Target: Phage integrase, N-terminal, from Pasteurellaceae (the sequence may be one domain of it): MRDLVYSVSVLCKHNKDGSFGTAAERHKSLKSAMQAISDAGYGIRDVKQLKGKHIRFLVEKWKSDPNLSIGTIKNRMSHLRWLAERIGNPRIVERSNSSYAIKNRKYVDNIPIKLKTSLWSV
Starting binder, a nanobody, numbered sequentially along the chain: QVQLVESGGGSVQAGGSLRLSCAASGSTDDIFSTGWYRQAPGKQRELVAAIYGPIYKIYADFVKGRFTISRDNAKNTVYLQMNSLKPEDTAVYYCKATRLKDDSYYSSEDYWGQGTQVTVSS

The predicted pose of the binder on its target:
Amino acid sequence: MRDLVYSVSVLCKHNKDGSFGTAAERHKSLKSAMQAISDAGYGIRDVKQLKGKHIRFLVEKWKSDPNLSIGTIKNRMSHLRWLAERIGNPRIVERSNSSYAIKNRKYVDNIPIKLKTSLWSV
Amino acid sequence: QVQLVESGGGSVQAGGSLRLSCAASGSTDDIFSTGWYRQAPGKQRELVAAIYGPIYKIYADFVKGRFTISRDNAKNTVYLQMNSLKPEDTAVYYCKATRLKDDSYYSSEDYWGQGTQVTVSS
């Protein structure tokens, strides 16, 4: 059965913009993102069915993960914007990461207390 | 418009359990996510657990399997079962719902309940 992960993989294989490493990282990132959308119970099977709500779901999932850096999330957002352009619907992703409050997450506040002692000592 | 009514807070001894309820009414068909946040005195409000989209659940790291979020669609009610409570769980717990009026990017609205106090004694 063709699914959302398959759909994005076909698109990535036909659109290898940038260096080999850049295209490979983008493909891996987007496959993981599409799997997460499917695992959340959304019933879409083609990347052309992506909407703003699917993007917002991904952002909220990533912001809730204490092991993901802000930099990693921003890099994933750039991959999603690339995908949105390729499916002809760039508006499903907000132009600014601040619209998702990515910079407002206090990932530092979720660091175990041992890591925080140096911050409070200065 | 969405109205959220919280219940189930109170005082318990450490190791005890409470079940919070968040009943939603009004325009509930477009709810994208419902979740629980908490705020202890002098601290920032932080996510505890949420349900995004159809079935995706997330938990903050500090929950460590002690809390379970669930939803009863027939009652438009989201629950937080809190077990093995610790004094550091003492906070005001808020229910939040996010409504997407349009599947696009600019139509989200956040709704908050008034909060319910949870106090855990040593």
Every structure and every binding outcome described here is a computer prediction made from modelled complexes of the two proteins, not a laboratory measurement.

Q: The first design makes one change in the binder's CDR2 loop, P54->Y. Predict its effect on complex formation with the target.

A: Complex formation is predicted to be disfavoured, by a plain margin. In the starting binder, P54 rests against G41 and Y42 of the target. With tyrosine there, the model finds no placement of the side chain that it can trust, so the old contacts can't be counted on. A likely reason is size: a large aromatic ring may not fit where a compact proline did. The starting binder remains the current lead.

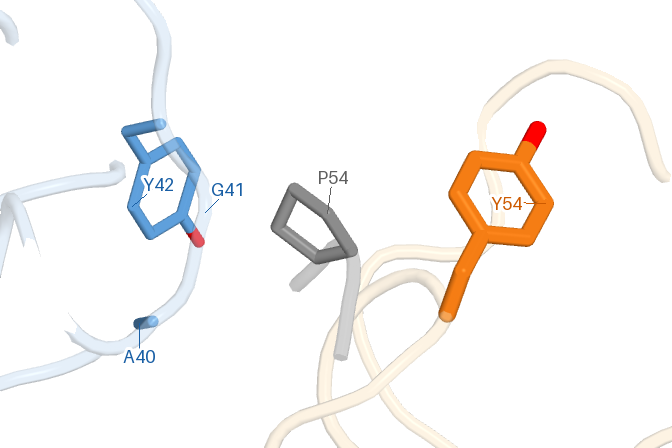
Close-up of P54->Y laid onto the earlier design's pose, with the old side chain in gray, the new one in orange and the target's A40, G41 and Y42 in blue. These views use one predicted model apiece and draw its polar contacts as dashes; the text goes by what most predictions agree on, which may be fewer bonds.

Q: Another CDR2 change, Y52->I, is made on the starting binder. Does it leave the predicted binding affinity intact?

A: No, affinity is predicted to increase, and by a large margin. Y52 lies against F57 and E60 of the target, and I52 touches the same two residues. What differs is the side chain, now smaller and purely hydrophobic, and the pose, which shifts so that the binder's P54 also reaches the target's A40. The inference is that a compact greasy group suits the surface beside F57 better than a bulky ring with a hydroxyl. Y52->I is carried forward, and the binder containing it becomes the current lead.

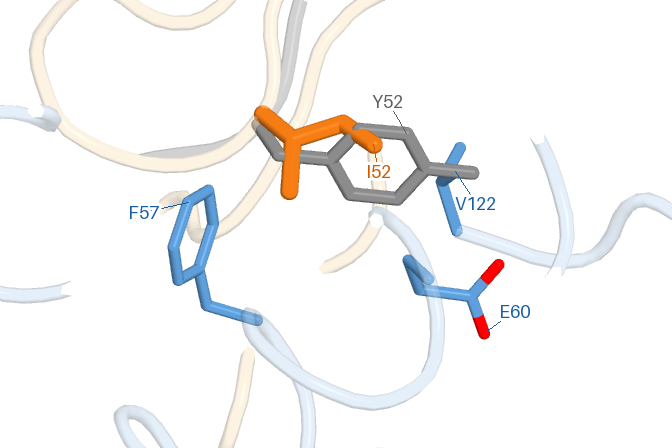
Close-up of Y52->I with the target's F57, E60 and V122.

Q: Two changes now go in together: S33->N in CDR1 and D110->V in CDR3. Gain, loss or no change in predicted binding?

A: Loss, and a large one in the prediction. Neither S33 nor D110 has a lasting contact with the target in the current lead. Their replacements make only slight ones, N33 with E60 and V122, and V110 with V122. Meanwhile the pose shifts. The binder's Y105 gains a contact with G52, but P54 loses A40 and S108 loses its hydrogen bond to R56. Probably the faint new touches don't repay what the shift costs. Since the changes came as a pair, neither can be blamed alone. The current lead keeps S33 and D110.

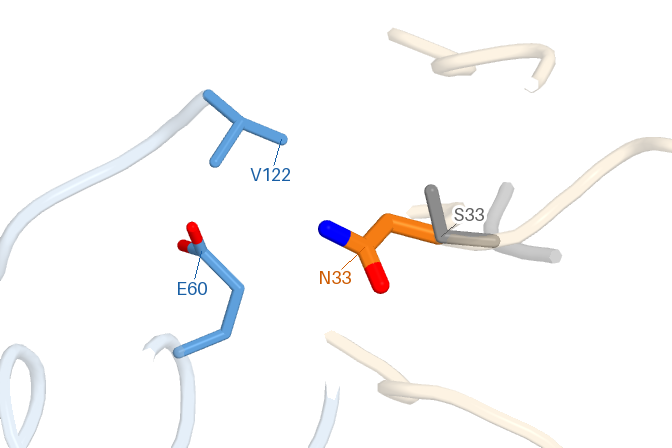
Close-up of S33->N with the target's E60 and V122.

Q: What consequence does Y106->F, in CDR3, have for the predicted binding of the binder to the target?

A: Next to none; predicted binding is about the same. Y106 sits against the target's E94. F106 stays there, adds a contact with S99, and its backbone forms a hydrogen bond to E94, while the pose shifts a little. The two side chains differ only by a hydroxyl, so the inference is that this group contributes little here and the aromatic ring does most of the work. With no improvement to carry forward, the current lead keeps Y106.

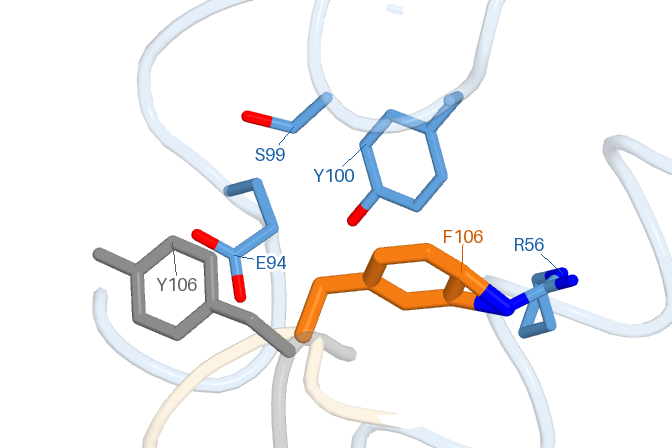
Close-up of Y106->F with the target's R56, E94, S99 and Y100.

Q: The next design carries two CDR3 changes, S104->N and S108->A. Predict their joint effect on complex formation.

A: Complex formation is predicted to be favoured, by a plain margin. That is surprising on the contacts alone. In the current lead, S104 is hydrogen-bonded to the target's E94 and S108 to its R56. After the changes, neither N104 nor A108 holds a lasting contact, and the pose shifts. Two polar contacts vanish, yet the prediction improves, and nothing in the listed contacts explains why. Nor can the benefit be assigned to one change, because they were made together. Both are carried forward, so the current lead now has I52, N104 and A108.

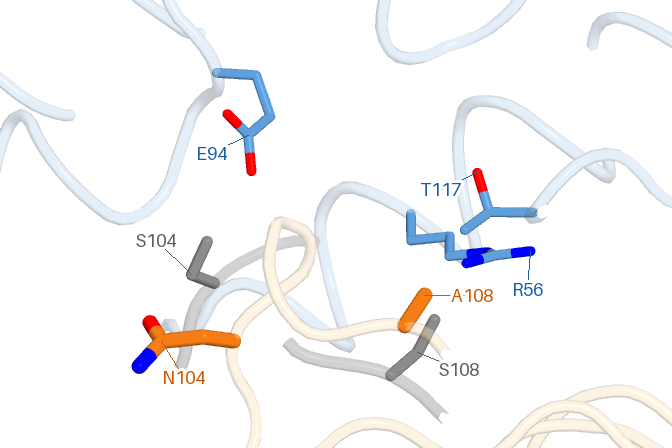
Close-up of S108->A and S104->N with the target's R56, E94 and T117.

Q: F32->P in CDR1 is paired with K96->H in CDR3. Is the predicted binding affinity still intact?

A: No, affinity is predicted to drop sharply. In the current lead, F32 lies across four target residues, K53, R56, F57 and E60, while K96 has only slight contact with S118, L119 and S121. In the new design the model can't place either replacement reliably. F32 has far more contact to lose, and proline has no aromatic ring to cover that patch, which may account for much of the damage. Still, the pair was not separated, so K96->H may share in it. Neither change is kept.

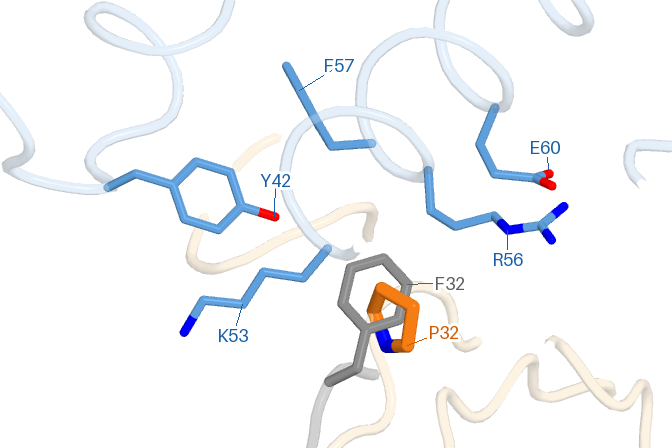
Close-up of F32->P with the target's Y42, K53, R56, F57 and E60.

Q: F32->L in CDR1 is combined with I55->R in CDR2. Gain, loss or no change in predicted binding?

A: Loss, of plain size, is the prediction. L32 still touches R56, F57 and E60 of the target but no longer K53. R55 keeps what I55 had, a backbone-to-backbone hydrogen bond with A40 and contact with A40 and G41, and its side chain adds a hydrogen bond to the backbone of D39. So one position loses a contact while the other gains one, and the pose shifts. The smaller, non-aromatic side chain at 32 is a plausible cause, but this design can't prove it. The current lead is unchanged.

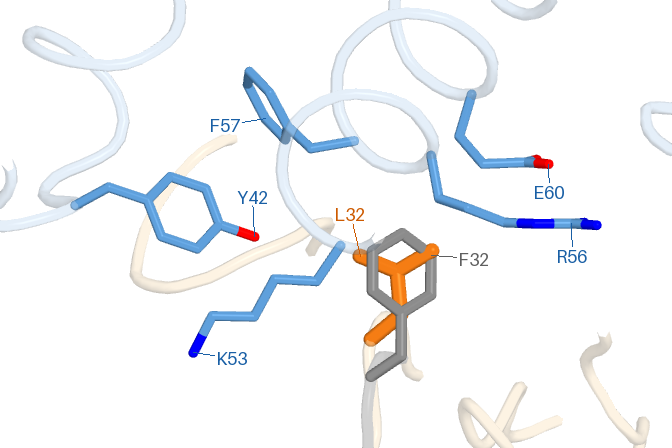
Close-up of F32->L with the target's Y42, K53, R56, F57 and E60.

Q: What consequence does I58->T, in CDR2, have for the predicted binding of the binder?

A: Binding is predicted to become much weaker. I58 touches S64 and W120 of the target; T58 keeps S64 and loses W120. The effects spread as the pose shifts, with the binder's F32 losing K53 and its P54 losing G41. Threonine is smaller than isoleucine and more polar, so a reasonable inference is that it makes a poorer partner for the large, greasy tryptophan. I58 stays in the current lead.

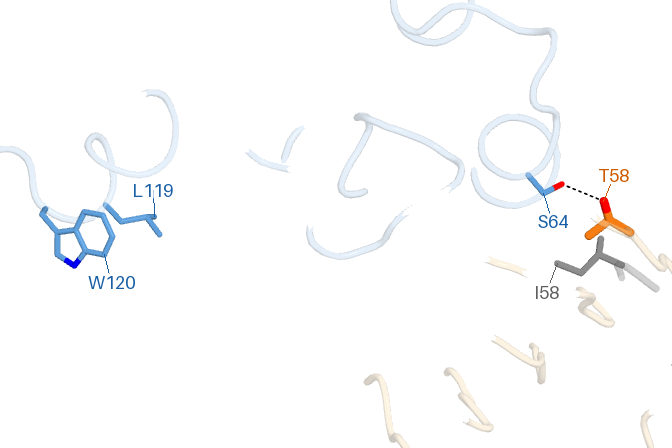
Close-up of I58->T with the target's S64, L119 and W120.

Q: F32->L appears again, this time together with Y106->F in CDR3. Predict the effect on complex formation.

A: Complex formation is predicted to be strongly disfavoured. As before, L32 holds on to R56, F57 and E60 of the target but gives up K53. F106 keeps its contact with E94, adds one with R91, and its backbone forms a hydrogen bond to R56. Y106->F looked harmless on the earlier lead, so suspicion falls on the loss of the aromatic ring at 32. The size of the drop is not fully explained by the contacts, though, and the two changes may act together. Neither is carried forward.

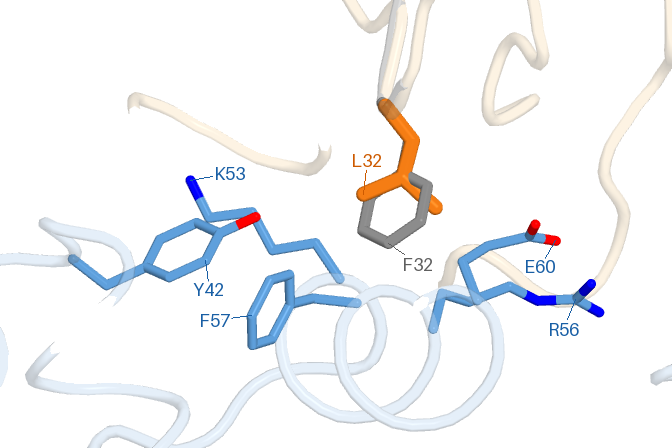
Close-up of F32->L, with the old binder laid onto the new pose, and the target's Y42, K53, R56, F57 and E60.

Q: Here I55->R, in CDR2, is made alone. Does it leave the predicted binding affinity intact?

A: Yes, affinity is predicted to stay about the same. R55 keeps the backbone-to-backbone hydrogen bond with the target's A40 and the contacts with A40 and G41, and its side chain again hydrogen-bonds to the backbone of D39. The extra bond brings no predicted benefit, perhaps because it only offsets the loss of a hydrophobic side chain. This result also sheds light on the earlier pairing with F32->L: I55->R seems an unlikely source of that loss. The current lead keeps I55.

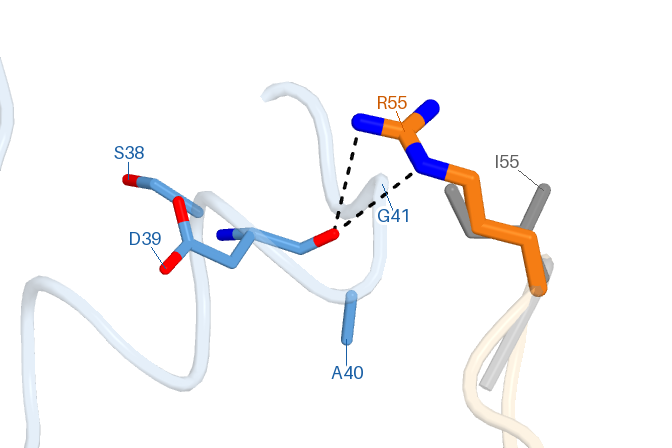
Close-up of I55->R with the target's S38, D39, A40 and G41.

Q: Gain, loss or no change in predicted binding from T98->I, in CDR3?

A: No change, or very nearly none, is predicted. This is odd, because the contacts look richer. T98 has no lasting contact with the target, whereas I98 reaches T117, S118 and L119, and the binder's K96 gains a hydrogen bond from its side chain to the backbone of S121. The contacts don't explain why this counts for so little. It is a useful caution that more contacts need not mean better predicted binding. The current lead keeps T98.

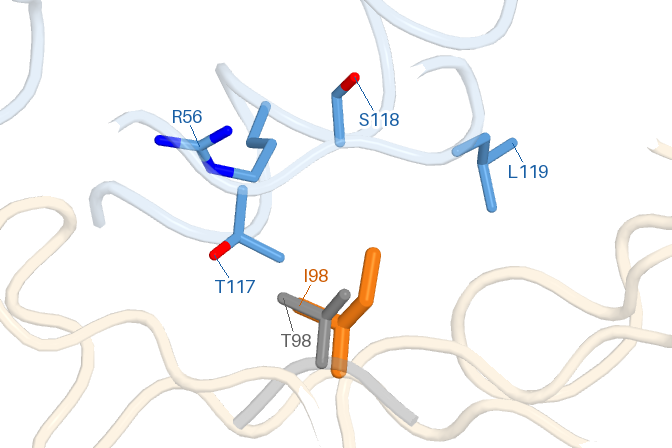
Close-up of T98->I with the target's R56, T117, S118 and L119.

Q: What consequence does D103->Q, in CDR3, have for the predicted binding?

A: Binding is predicted to become plainly weaker. D103 sits against the target's K51. Q103 remains there and even gains a backbone-to-backbone hydrogen bond with G52. What disappears is the negative charge. Beside a positively charged lysine, an acid is well matched and a neutral glutamine less so, which is the likeliest reading of the loss. D103 stays in the current lead.

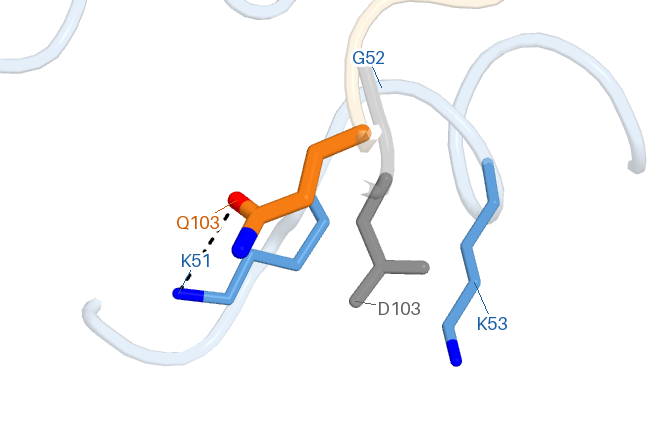
Close-up of D103->Q with the target's K51, G52 and K53.

Q: Two CDR3 changes are made together, T98->G and Y105->K. Predict their effect on complex formation.

A: Complex formation is predicted to be strongly disfavoured. Position 98 has no lasting contact with the target before or after. Y105, however, lies against E94, and K105 holds no lasting contact at all, despite a charge opposite to that of E94. The pose shifts, the binder's F32 loses K53, and its Y106 picks up S99 and Y100 of the target. The lost aromatic contact at 105 is a plausible cause, though T98->G can't be ruled out. The current lead stands.

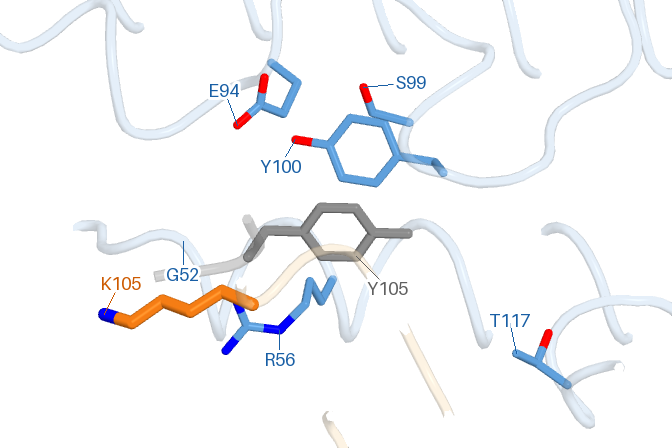
Close-up of Y105->K with the target's G52, R56, E94, S99, Y100 and T117.

Q: Both changes in this design are in CDR2: G53->R and I58->L. Does the predicted affinity survive them?

A: No, affinity is predicted to drop by a plain margin. The contacts give little warning. G53 only grazes the target's Y42, while R53 forms a hydrogen bond to it through its backbone. L58 touches S64 and W120, just as I58 does. With the shifted pose, the binder's Y106 also gains R56 and Y100. Nothing listed is lost, so the contacts leave the result unexplained, and the pair can't be untangled. G53 and I58 remain in the current lead.

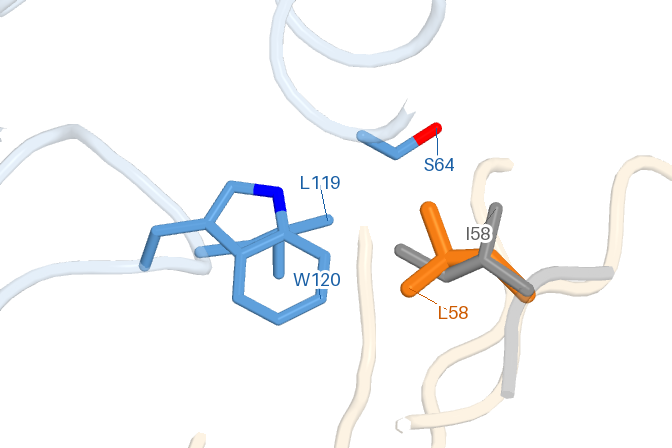
Close-up of I58->L with the target's S64, L119 and W120.

Q: T98->N and D103->T, both in CDR3, are tried together. Gain, loss or no change in predicted binding?

A: Loss, and a large one by prediction. Neither T98 nor N98 has a lasting contact with the target. D103 touches K51, but T103 does not, and as the pose shifts the binder's L100 also loses R56. Threonine is shorter than aspartate's glutamine replacement seen earlier and, like it, has no charge to offer the lysine. That fits the idea that an acid matters at 103, although T98->N may contribute. The current lead keeps both original residues.

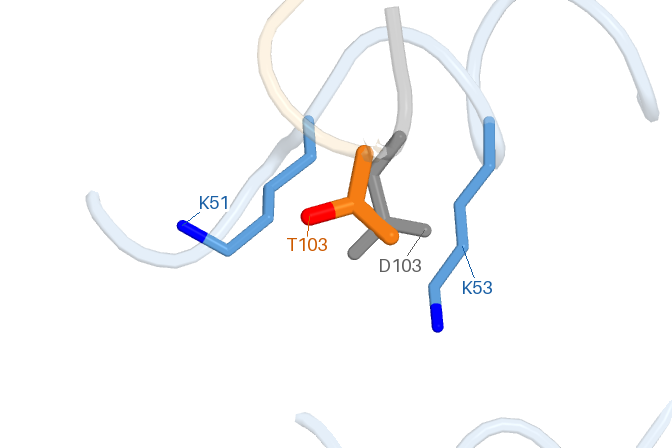
Close-up of D103->T with the target's K51 and K53.

Q: F32->L, in CDR1, is now made by itself. What consequence does it have for the predicted binding?

A: Binding is predicted to become plainly weaker. L32 again keeps R56, F57 and E60 of the target and loses K53. The binder's I58 loses S64, while its Y106 gains contacts with R91 and V93 and a hydrogen bond from its side chain to the backbone of R91. Those gains don't rescue the design. With the change isolated, the inference is firmer: leucine is hydrophobic too, but it lacks the broad, flat aromatic ring that this patch appears to favor. F32 stays in the current lead.

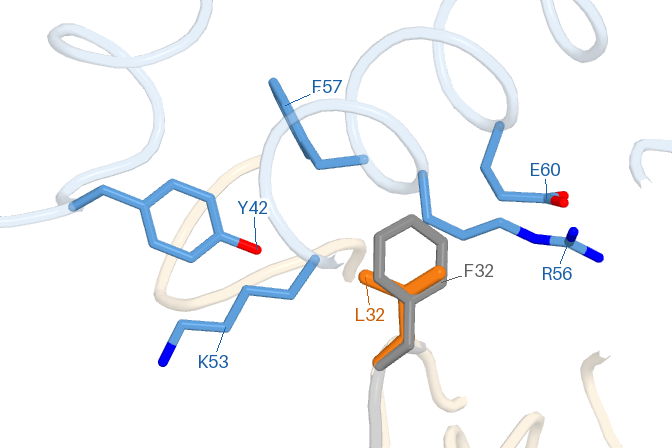
Close-up of F32->L, with the old binder laid onto the new pose, and the target's Y42, K53, R56, F57 and E60.

Q: Y56->R in CDR2 is joined by L100->S in CDR3. Predict the effect on complex formation.

A: Complex formation is predicted to be strongly disfavoured. In the current lead, Y56 touches F57 and K61 of the target, and L100 touches K53 and R56. The model can't settle either new side chain in a dependable position. Arginine would bring a positive charge close to the positive K61, and serine is too small and polar to replace leucine's greasy contact. Either could be responsible, and this design doesn't say which. Both changes are dropped.

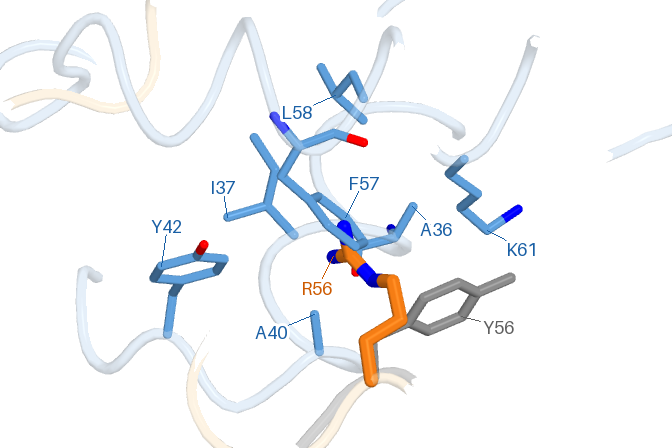
Close-up of Y56->R laid onto the earlier design's pose, with the target's A36, I37, A40, Y42, F57, L58 and K61.

Q: Y56->K, in CDR2, is made alone. Is the predicted binding affinity left intact?

A: No, affinity is predicted to drop sharply. Y56 lies against F57 and K61 of the target, and the model finds no dependable position for K56. Lysine gives up the aromatic ring and sets a positive charge near K61, which has the same charge, so repulsion is a reasonable inference. Because this change stands alone, the loss belongs to position 56. The current lead keeps Y56.

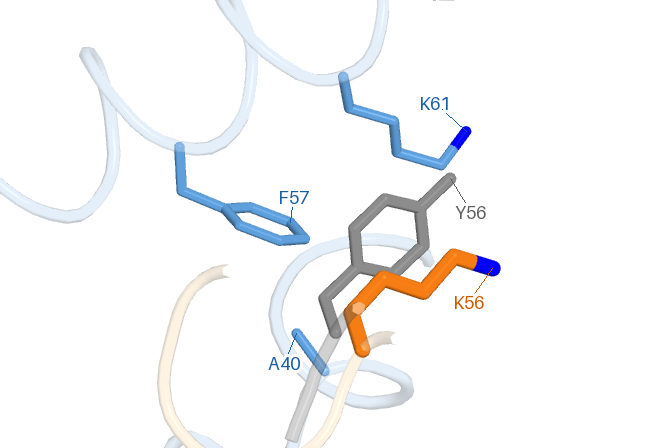
Close-up of Y56->K with the target's A40, F57 and K61.

The best design overall is the starting binder with Y52->I, S104->N and S108->A. It is predicted to bind far better than the starting binder, though its modelled interface is only moderately confident.
Final binder: QVQLVESGGGSVQAGGSLRLSCAASGSTDDIFSTGWYRQAPGKQRELVAAIIGPIYKIYADFVKGRFTISRDNAKNTVYLQMNSLKPEDTAVYYCKATRLKDDNYYSAEDYWGQGTQVTVSS

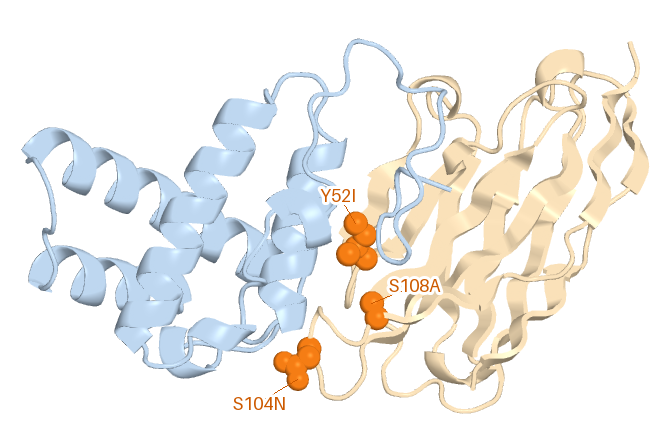
The whole final complex, with the target in pale blue, the binder in pale orange and the side chains that differ from the start as orange spheres.

What, then, does this target want from a binder? The predictions favor a mostly hydrophobic and aromatic face set against the target's F57 and W120. Position 52 wants a compact aliphatic side chain: isoleucine there gives the largest predicted gain. Position 32 wants phenylalanine, since leucine alone weakens the prediction. Position 56 wants tyrosine, and lysine or arginine near K61 is best avoided, although arginine was only seen alongside another change. Position 58 wants isoleucine. Threonine there is very costly, while leucine is doubtful, having been tried only in a pair. Position 54 favors proline over tyrosine.

In CDR3, the predictions favor an acid at 103, facing K51. Aromatic residues at 105 and 106 sit near E94. Phenylalanine does as well as tyrosine at 106 on an earlier lead, and lysine at 105 is discouraged, with the doubt that comes from a paired change. Leucine at 100 looks worth keeping for the same qualified reason. Asparagine at 104 and alanine at 108 help as a pair, for reasons the contacts don't show.

Some positions are more forgiving: arginine at 55 and isoleucine at 98 each leave the prediction about where it was. Their added contacts bring no predicted gain, so a new contact is better treated as a clue than as a goal in itself.